User: The target is an ADP-ribosylglycohydrolase family protein from Grimontia, possibly just one domain: MKGSCLCGAVQYEVKKLSSPITHCSCSACRKSNGAAFNTAAAVLPEDFQWLKGEEKVSQFESSPGTKRHFCSVCGSPLVKMKKGGAFHALRVASLDEDPGQIPELRIWKSDEVSWLSYEHDMPQYDEWQPGR

The starting minibinder is: GLEEMREFLSNESFKEYFFQFIEQRFADNPEEAEELKEMVESGGDENYEVLYKVYEETLEALS

This is the structural model for those sequences.
Amino acid sequence: MKGSCLCGAVQYEVKKLSSPITHCSCSACRKSNGAAFNTAAAVLPEDFQWLKGEEKVSQFESSPGTKRHFCSVCGSPLVKMKKGGAFHALRVASLDEDPGQIPELRIWKSDEVSWLSYEHDMPQYDEWQPGR
Amino acid sequence: GLEEMREFLSNESFKEYFFQFIEQRFADNPEEAEELKEMVESGGDENYEVLYKVYEETLEALS
């Protein structure tokens, strides 16, 4: 499976996901992804490789030995790596192909933002809202 | 808690991931890896402190 950043300067390949897909709502995940939660799965280091633009990958050490990798051109978060860690944590939404799996676990729900709710009816549009 | 870990491990896909994590995490100590897997299979509760720390590490790798 191939994935990329928004601008296409960085591309990677993942041979397979080694875990179910998980949603994490901790503040680090929310801030690093600019989203209400992060969608992640574990990948073995040997199953992950950069295909294009590795020199344009920046990283932020969010805790000792844990680095969050993102495209330095467009800011797209791609993968979290831990020094000596058994697995990388892939940002699954950056895949350009369907992983063939659905989210199966929510972690750090206690850190979920108070304003996130889908328990009410919301207008839904396949594209832009009409009259935009 | 230990109840959440047991529920996690009752799911076959998460159990398979957990075993893969153990294999990679303890690659340099295969005897310890086998002991941990046996604790999961047996359902014993006396050594859950070690399993629970591994469980927390598996969750970190999912975030």
């Amino acid at each position: 499976m191939k994935g990329s950043c928004l601008c296409g300067a960085v591309q990677y390949e993942v041979k397979k996901l080694s875990s179910p897909i998980t949603h994490c709502s901790c503040s680090a995940c929310r801030k690093s992804n600019g989203a209400a939660f992060n969608t992640a799965a574990a990948v073995l280091p040997e199953d992950f490789q950069w295909l294009k633009g590795e020199e344009k990958v920046s990283q932020f050490e969010s805790s000792p030995g844990t680095k969050r990798h993102f495209c330095s051109v467009c800011g797209s978060p791609l993968v979290k790596m831990k020094k000596g860690g058994a697995f990388h944590a892939l940002r699954v939404a950056s895949l350009d192909e369907d992983p063939g799996q659905i989210p199966e676990l929510r972690i750090w729900k206690s850190d979920e933002v108070s304003w996130l709710s889908y328990e009410h009816d919301m207008p839904q549009y396949d594209e832009w809202q009409p009259g935009r | 808690g230990l109840e959440e870990m047991r529920e996690f491990l009752s799911n076959e896909s998460f159990k398979e991931y957990f075993f893969q994590f153990i294999e990679q995490r303890f690659a340099d100590n295969p005897e310890e890896a086998e002991e941990l897997k046996e604790m999961v299979e047996s359902g014993g509760d006396e050594n859950y402190e070690v399993l629970y720390k591994v469980y927390e590490e598996t969750l970190e790798a999912l975030s």

Where do they meet?

Reply: The binder's first, second and fourth helices and its final residue lie against target strands and loops. The site includes hydrophobic residues such as Pro20, Leu44, Phe87 and Leu105, and charged ones such as Lys80, Lys82 and Arg91. Every structure and binding effect here is computed, not measured.

User: What's tryptophan in place of the binder's Phe8 likely to do to binding?

Reply: Likely nothing. Phe8, in the first helix, rests on the target's Leu105, and the larger ring also reaches Ile107. Binder Leu62 picks up target Ala41 and Ala42, but binder Phe14 loses Pro20 and Glu104, so the changes may cancel. The parent, meaning the best design so far, stays.

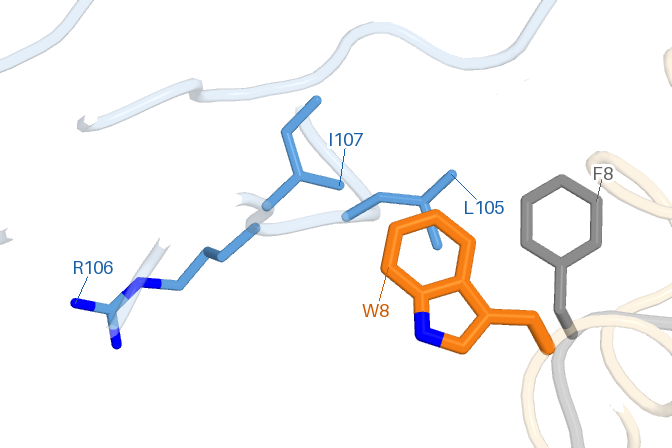
Tryptophan in place of Phe8 near Leu105 and Ile107, with the old side chain gray, the new one orange and target residues blue. The close-ups each come from a single predicted structure, whose polar contacts are dashed; some don't hold up in repeat predictions, and the text doesn't count them.

User: Do histidine in place of Tyr17 and glutamate in place of Ser63 reduce binding?

Reply: Yes, predicted binding falls sharply, and no reliable pose emerges. In the parent, Tyr17 on the second helix covers the target's Ser19, Ala42 and Phe87, while the terminal Ser63 touches Cys24 and hydrogen-bonds to Lys80 and Arg91. Either mutation could be responsible, and neither is kept.

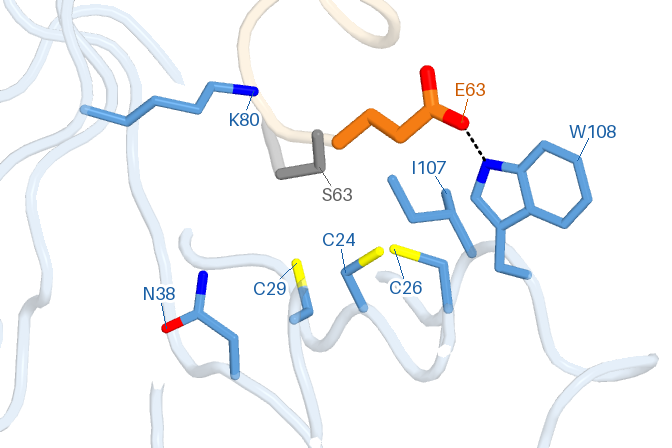
Glutamate in place of Ser63, with target Cys24, Lys80 and Ile107.

User: Could lysine in place of Gln24, with aspartate in place of Glu60, boost binding?

Reply: Yes, it likely does. Lys24, on the second helix, still lies against target Leu44 and Ala86, and trades contact with Phe87 for a salt bridge to Glu46. Asp60, on the fourth, keeps the backbone hydrogen bond to target Lys80 and the salt bridge to Lys82, adding a bridge to Lys80. Binder Leu59 also reaches Ile107. Better charge pairing plausibly explains the gain, though the credit can't be divided. This becomes the parent.

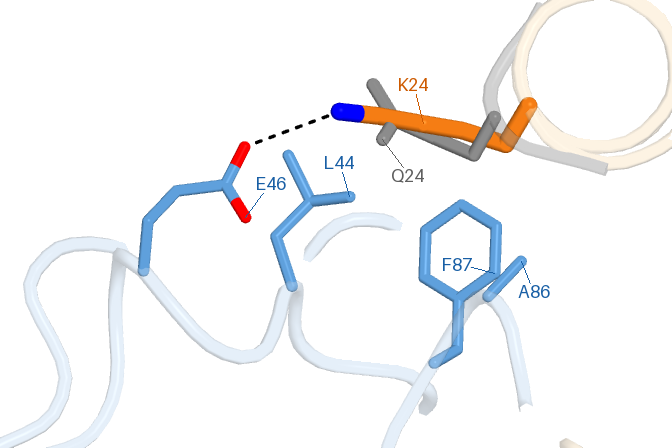
Lysine in place of Gln24, with target Leu44, Glu46, Ala86 and Phe87.

User: Would tryptophan in place of Asp60 and tyrosine in place of Leu62 be a step backward?

Reply: Yes, a long one, by the prediction, with no dependable placement for the binder. Tryptophan cannot form Asp60's salt bridges, and tyrosine adds bulk where Leu62 meets the target's Thr22. Either might unseat the fourth helix, and both are dropped.

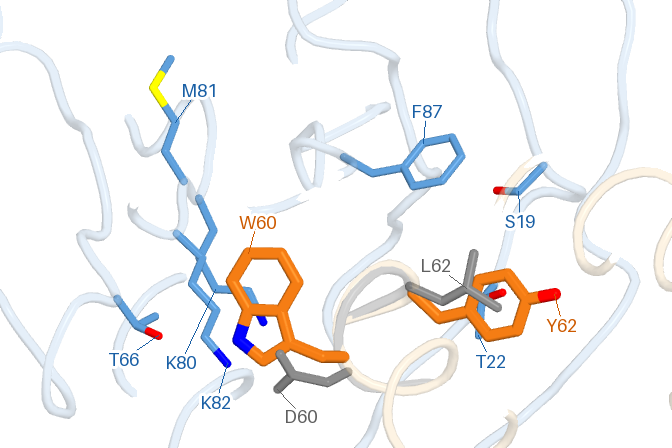
Tyrosine in place of Leu62 and tryptophan in place of Asp60, with target Thr22, Lys80 and Lys82.

User: Is lysine in place of Leu62 an improvement or a regression?

Reply: A large predicted regression, again without a trustworthy pose. Leucine offers the target's Thr22 a nonpolar surface, and burying a charge there is probably costly. The parent keeps leucine.

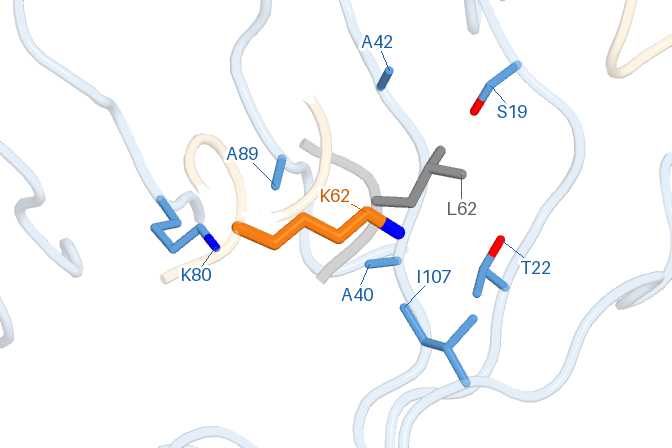
Lysine in place of Leu62, laid onto the parent's pose near target Ser19, Thr22 and Lys80.

User: Assess whether tyrosine in place of Phe14 and glutamate in place of Lys24 damage binding.

Reply: They do; predicted binding suffers. Tyr14, on the second helix, keeps contact with target Pro20 and Leu105 and hydrogen-bonds to the backbone of Glu104 and Leu105. Glu24, however, puts a negative charge beside the target's Glu46, where lysine makes a salt bridge. Repulsion is a plausible cause, although the pair leaves tyrosine's effect unknown. Neither is kept.

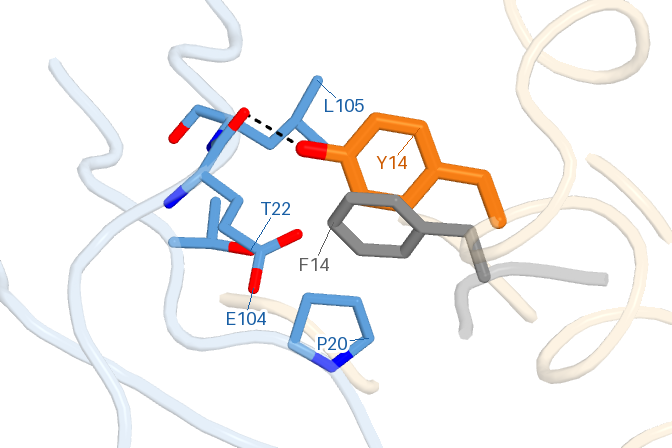
Tyrosine in place of Phe14, with target Pro20, Glu104 and Leu105.

User: What are asparagine in place of Ser13 and valine in place of Leu59 likely to do?

Reply: Likely very little. On the second helix, Asn13 exchanges serine's contact with target Pro20 for a hydrogen bond to Glu104. On the fourth, Val59 touches Ile107 as leucine does. Both look like even trades, and the parent stands.

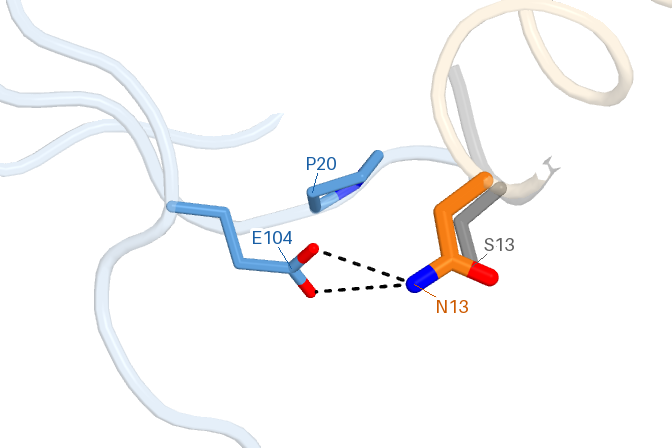
Asparagine in place of Ser13, with target Pro20 and Glu104.

User: Do arginine in place of Phe8 and aspartate in place of Ala61 reduce binding?

Reply: Yes, the prediction is weaker. Arg8 still lies on target Leu105 and hydrogen-bonds to the backbone of Arg106. Ala61, on the fourth helix, only grazes the target, whereas Asp61 presses a charge against Phe87's ring, possibly a poor match. Binder Ser13 and Leu59 also lose their contacts with Pro20 and Ile107. The pair is set aside.

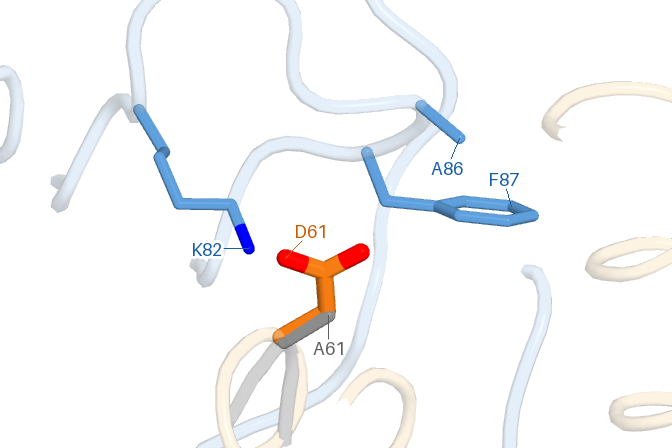
Aspartate in place of Ala61, with target Lys82, Ala86 and Phe87.

User: Could leucine in place of Gln20 and methionine in place of Leu62 strengthen binding?

Reply: Yes, they likely do. Gln20, on the second helix, hardly reaches the target, but leucine settles against Phe87. Flexible Met62 leaves target Thr22 for Ser19, Ala41 and Ala42. Smaller contacts shift around them, with binder Lys24 now touching Phe87. Both mutations appear to improve nonpolar packing, and they enter the parent together.

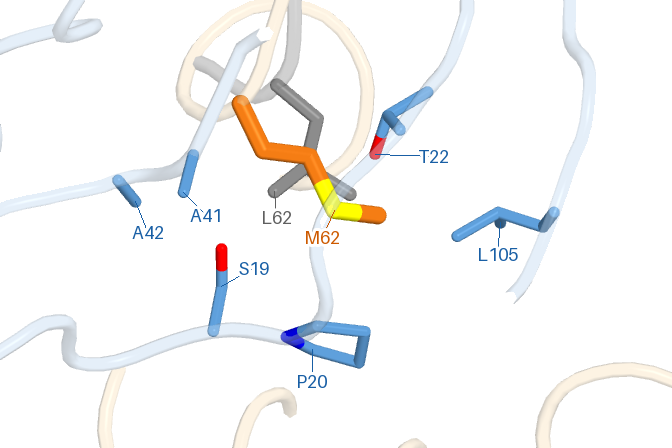
Methionine in place of Leu62, with target Ser19, Thr22, Ala41 and Ala42.

User: Would tryptophan in place of Phe8 and alanine in place of Tyr17 set the binder back?

Reply: Yes, modelled binding is far worse, and the pose becomes uncertain. Trp8 alone is neutral in the starting design, so suspicion falls on Ala17, which removes the ring covering target Ser19, Pro20, Ala42 and Phe87. The parent is unchanged.

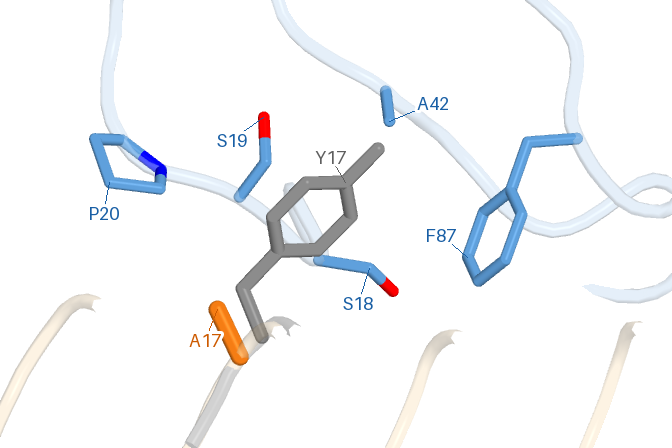
Alanine in place of Tyr17, laid onto the parent's pose near target Ser19, Pro20, Ala42 and Phe87.

User: Are aspartate in place of Phe21 and tyrosine in place of Met62 an improvement or a regression?

Reply: A severe regression, as computed. Tyr62 keeps methionine's contacts and adds a hydrogen bond to target Thr22. Asp21, on the second helix, still touches Phe87, but with a charge instead of a ring. Binder Phe14 and Tyr17 both lose Pro20, despite new contacts nearby. Misplaced charge or extra bulk could be to blame, and neither mutation stays.

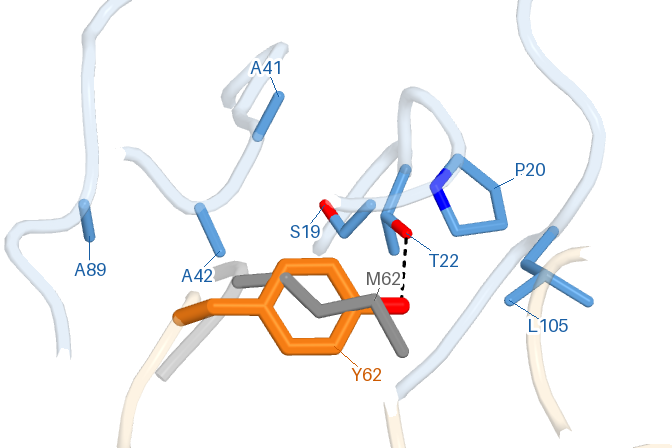
Tyrosine in place of Met62, with target Ser19, Thr22, Ala41 and Ala42.

User: Assess whether phenylalanine in place of Tyr17 damages binding.

Reply: It doesn't; predicted binding improves. The ring keeps target Ser19, Ala42 and Phe87, and touches Ser18 instead of Pro20. Tyrosine's hydroxyl has no apparent hydrogen-bond partner on the target, so removing it may spare the cost of burying a polar group. Phe17 joins the parent.

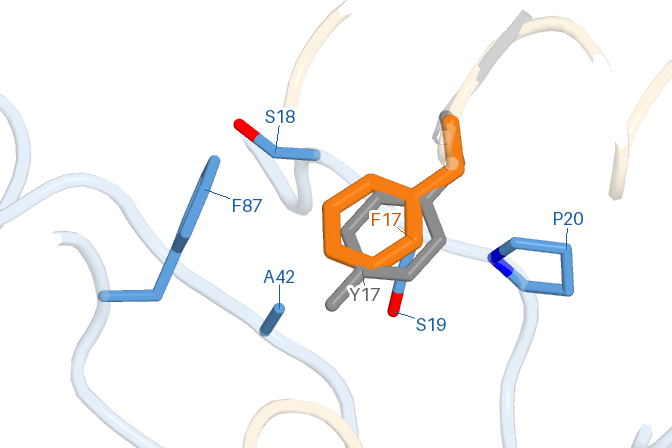
Phenylalanine in place of Tyr17, with target Ser18, Ser19, Pro20, Ala42 and Phe87.

User: What are glutamate in place of Phe14 and tyrosine in place of Phe17 likely to do?

Reply: Likely diminish binding greatly. Glu14 makes no lasting contact, and the binder shifts so that Tyr17 takes over Phe14's patch on target Pro20, Glu104 and Leu105. Binder Phe8, Leu20 and Lys24 leave Leu105, Phe87 and Leu44, respectively. Since the previous parent holds its pose with Tyr17, Glu14 probably drives the shift. Both are discarded.

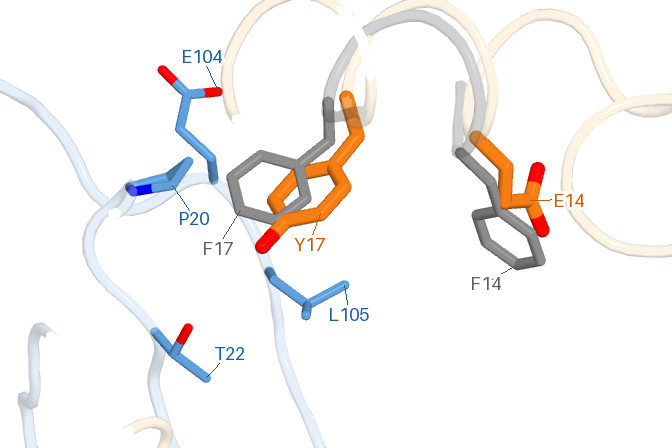
Tyrosine in place of Phe17 and glutamate in place of Phe14, with the old binder laid onto the new pose near target Pro20, Glu104 and Leu105.

User: Do valine in place of Phe17 and histidine in place of Met62 reduce binding?

Reply: Yes, steeply in the prediction, leaving no credible pose. Valine probably can't span Phe17's patch, and histidine is more polar and rigid than Met62, which now rests on target Ser19 and Pro20. Their effects can't be separated, and the parent remains.

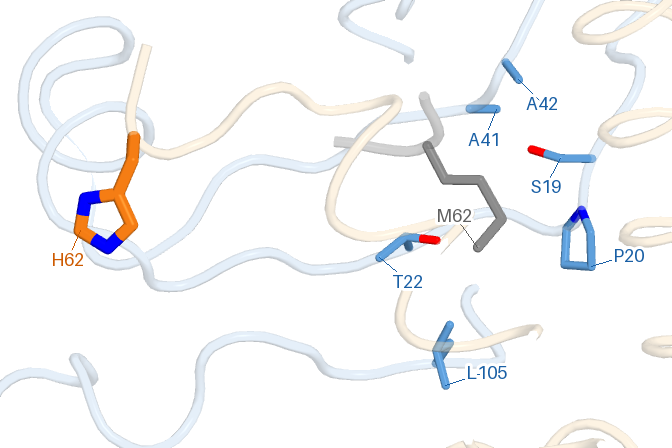
Histidine in place of Met62, laid onto the parent's pose near target Ser19, Pro20 and Thr22.

User: Could methionine in place of both Leu20 and Phe21 boost binding?

Reply: No, it likely reduces it. Both methionines still touch target Phe87, but binder Lys24 moves to Ala86, losing Leu44, Phe87 and its salt bridge with Glu46. More flexible side chains may support this stretch of helix less well. Leucine and phenylalanine stay.

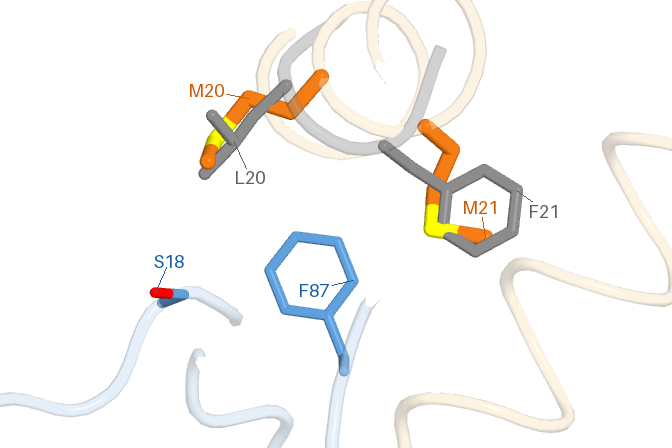
Methionine in place of Leu20 and Phe21, with target Ser18 and Phe87.

User: Would methionine in place of Lys24 and tyrosine in place of Ser63 be a step backward?

Reply: Yes, expected binding worsens greatly. Met24 keeps target Leu44 and Phe87 but cannot pair with Glu46. Tyr63 reaches Ile107, which binder Leu59 loses, and gives up serine's side-chain hydrogen bond to Lys80 and backbone bond to Arg91. The added packing apparently fails to repay these polar losses, so neither is kept.

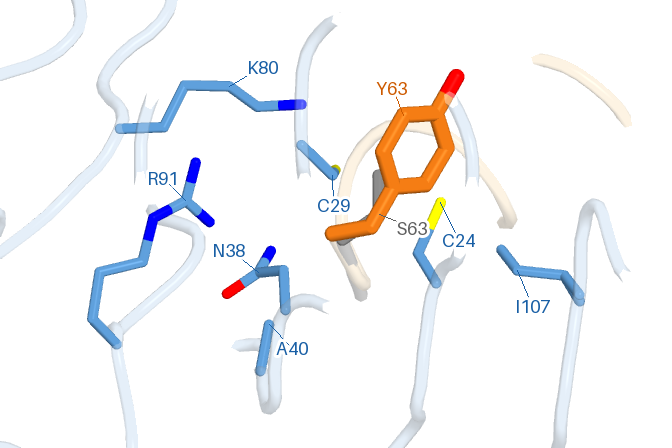
Tyrosine in place of Ser63, with target Cys24, Lys80, Arg91 and Ile107.

User: Is histidine in place of Phe17 an improvement or a regression?

Reply: A large predicted regression, with no reliable pose. This mutation comes alone, suggesting that a smaller, polar ring can't replace phenylalanine against target Ala42 and Phe87. Phe17 stays.

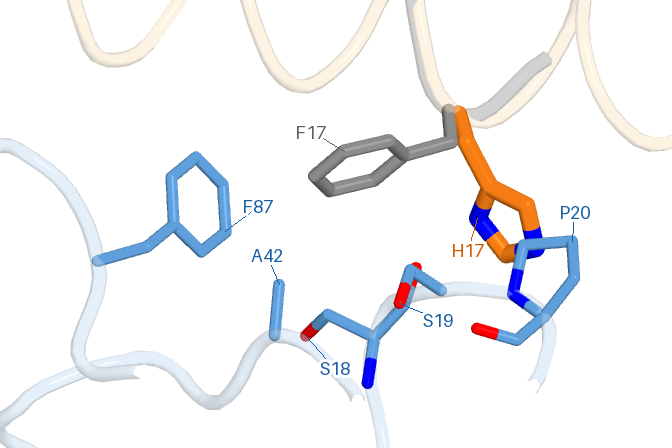
Histidine in place of Phe17, laid onto the parent's pose near target Ser19, Ala42 and Phe87.

User: Which design comes out best?

Reply: The one carrying Phe17, Leu20, Lys24, Asp60 and Met62, which has a confidently modelled interface and is predicted to bind far better than the start: GLEEMREFLSNESFKEFFFLFIEKRFADNPEEAEELKEMVESGGDENYEVLYKVYEETLDAMS

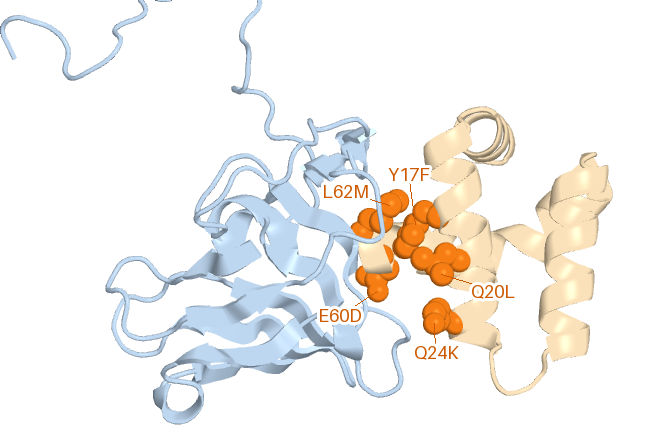
The final complex, with the target pale blue, the binder pale orange and side chains that differ from the start as orange spheres.

User: What does this target want from a binder?

Reply: The predictions favor a hydrophobic face flanked by matched charges. Binder position 17 wants a large nonpolar ring against target Ala42 and Phe87, with phenylalanine ahead of tyrosine. Phe14 and Phe8 cover the patch around target Leu105, Leu20 and Phe21 lie on Phe87, and position 62 suits a nonpolar chain such as methionine. At the edges, the favored residues are Lys24 facing target Glu46, Asp60 facing Lys80 and Lys82, and a small Ser63 hydrogen-bonding to Lys80 and Arg91. Positions 8, 13 and 59 appear to tolerate conservative changes.

The clearest things to avoid are histidine at 17, lysine at 62 and glutamate at 14. With less certainty, because the mutations come in pairs, the predictions also disfavor small residues at 17, rings at 62, acids against Phe87, bulk at 60 or 63, and losing the positive charge at 24.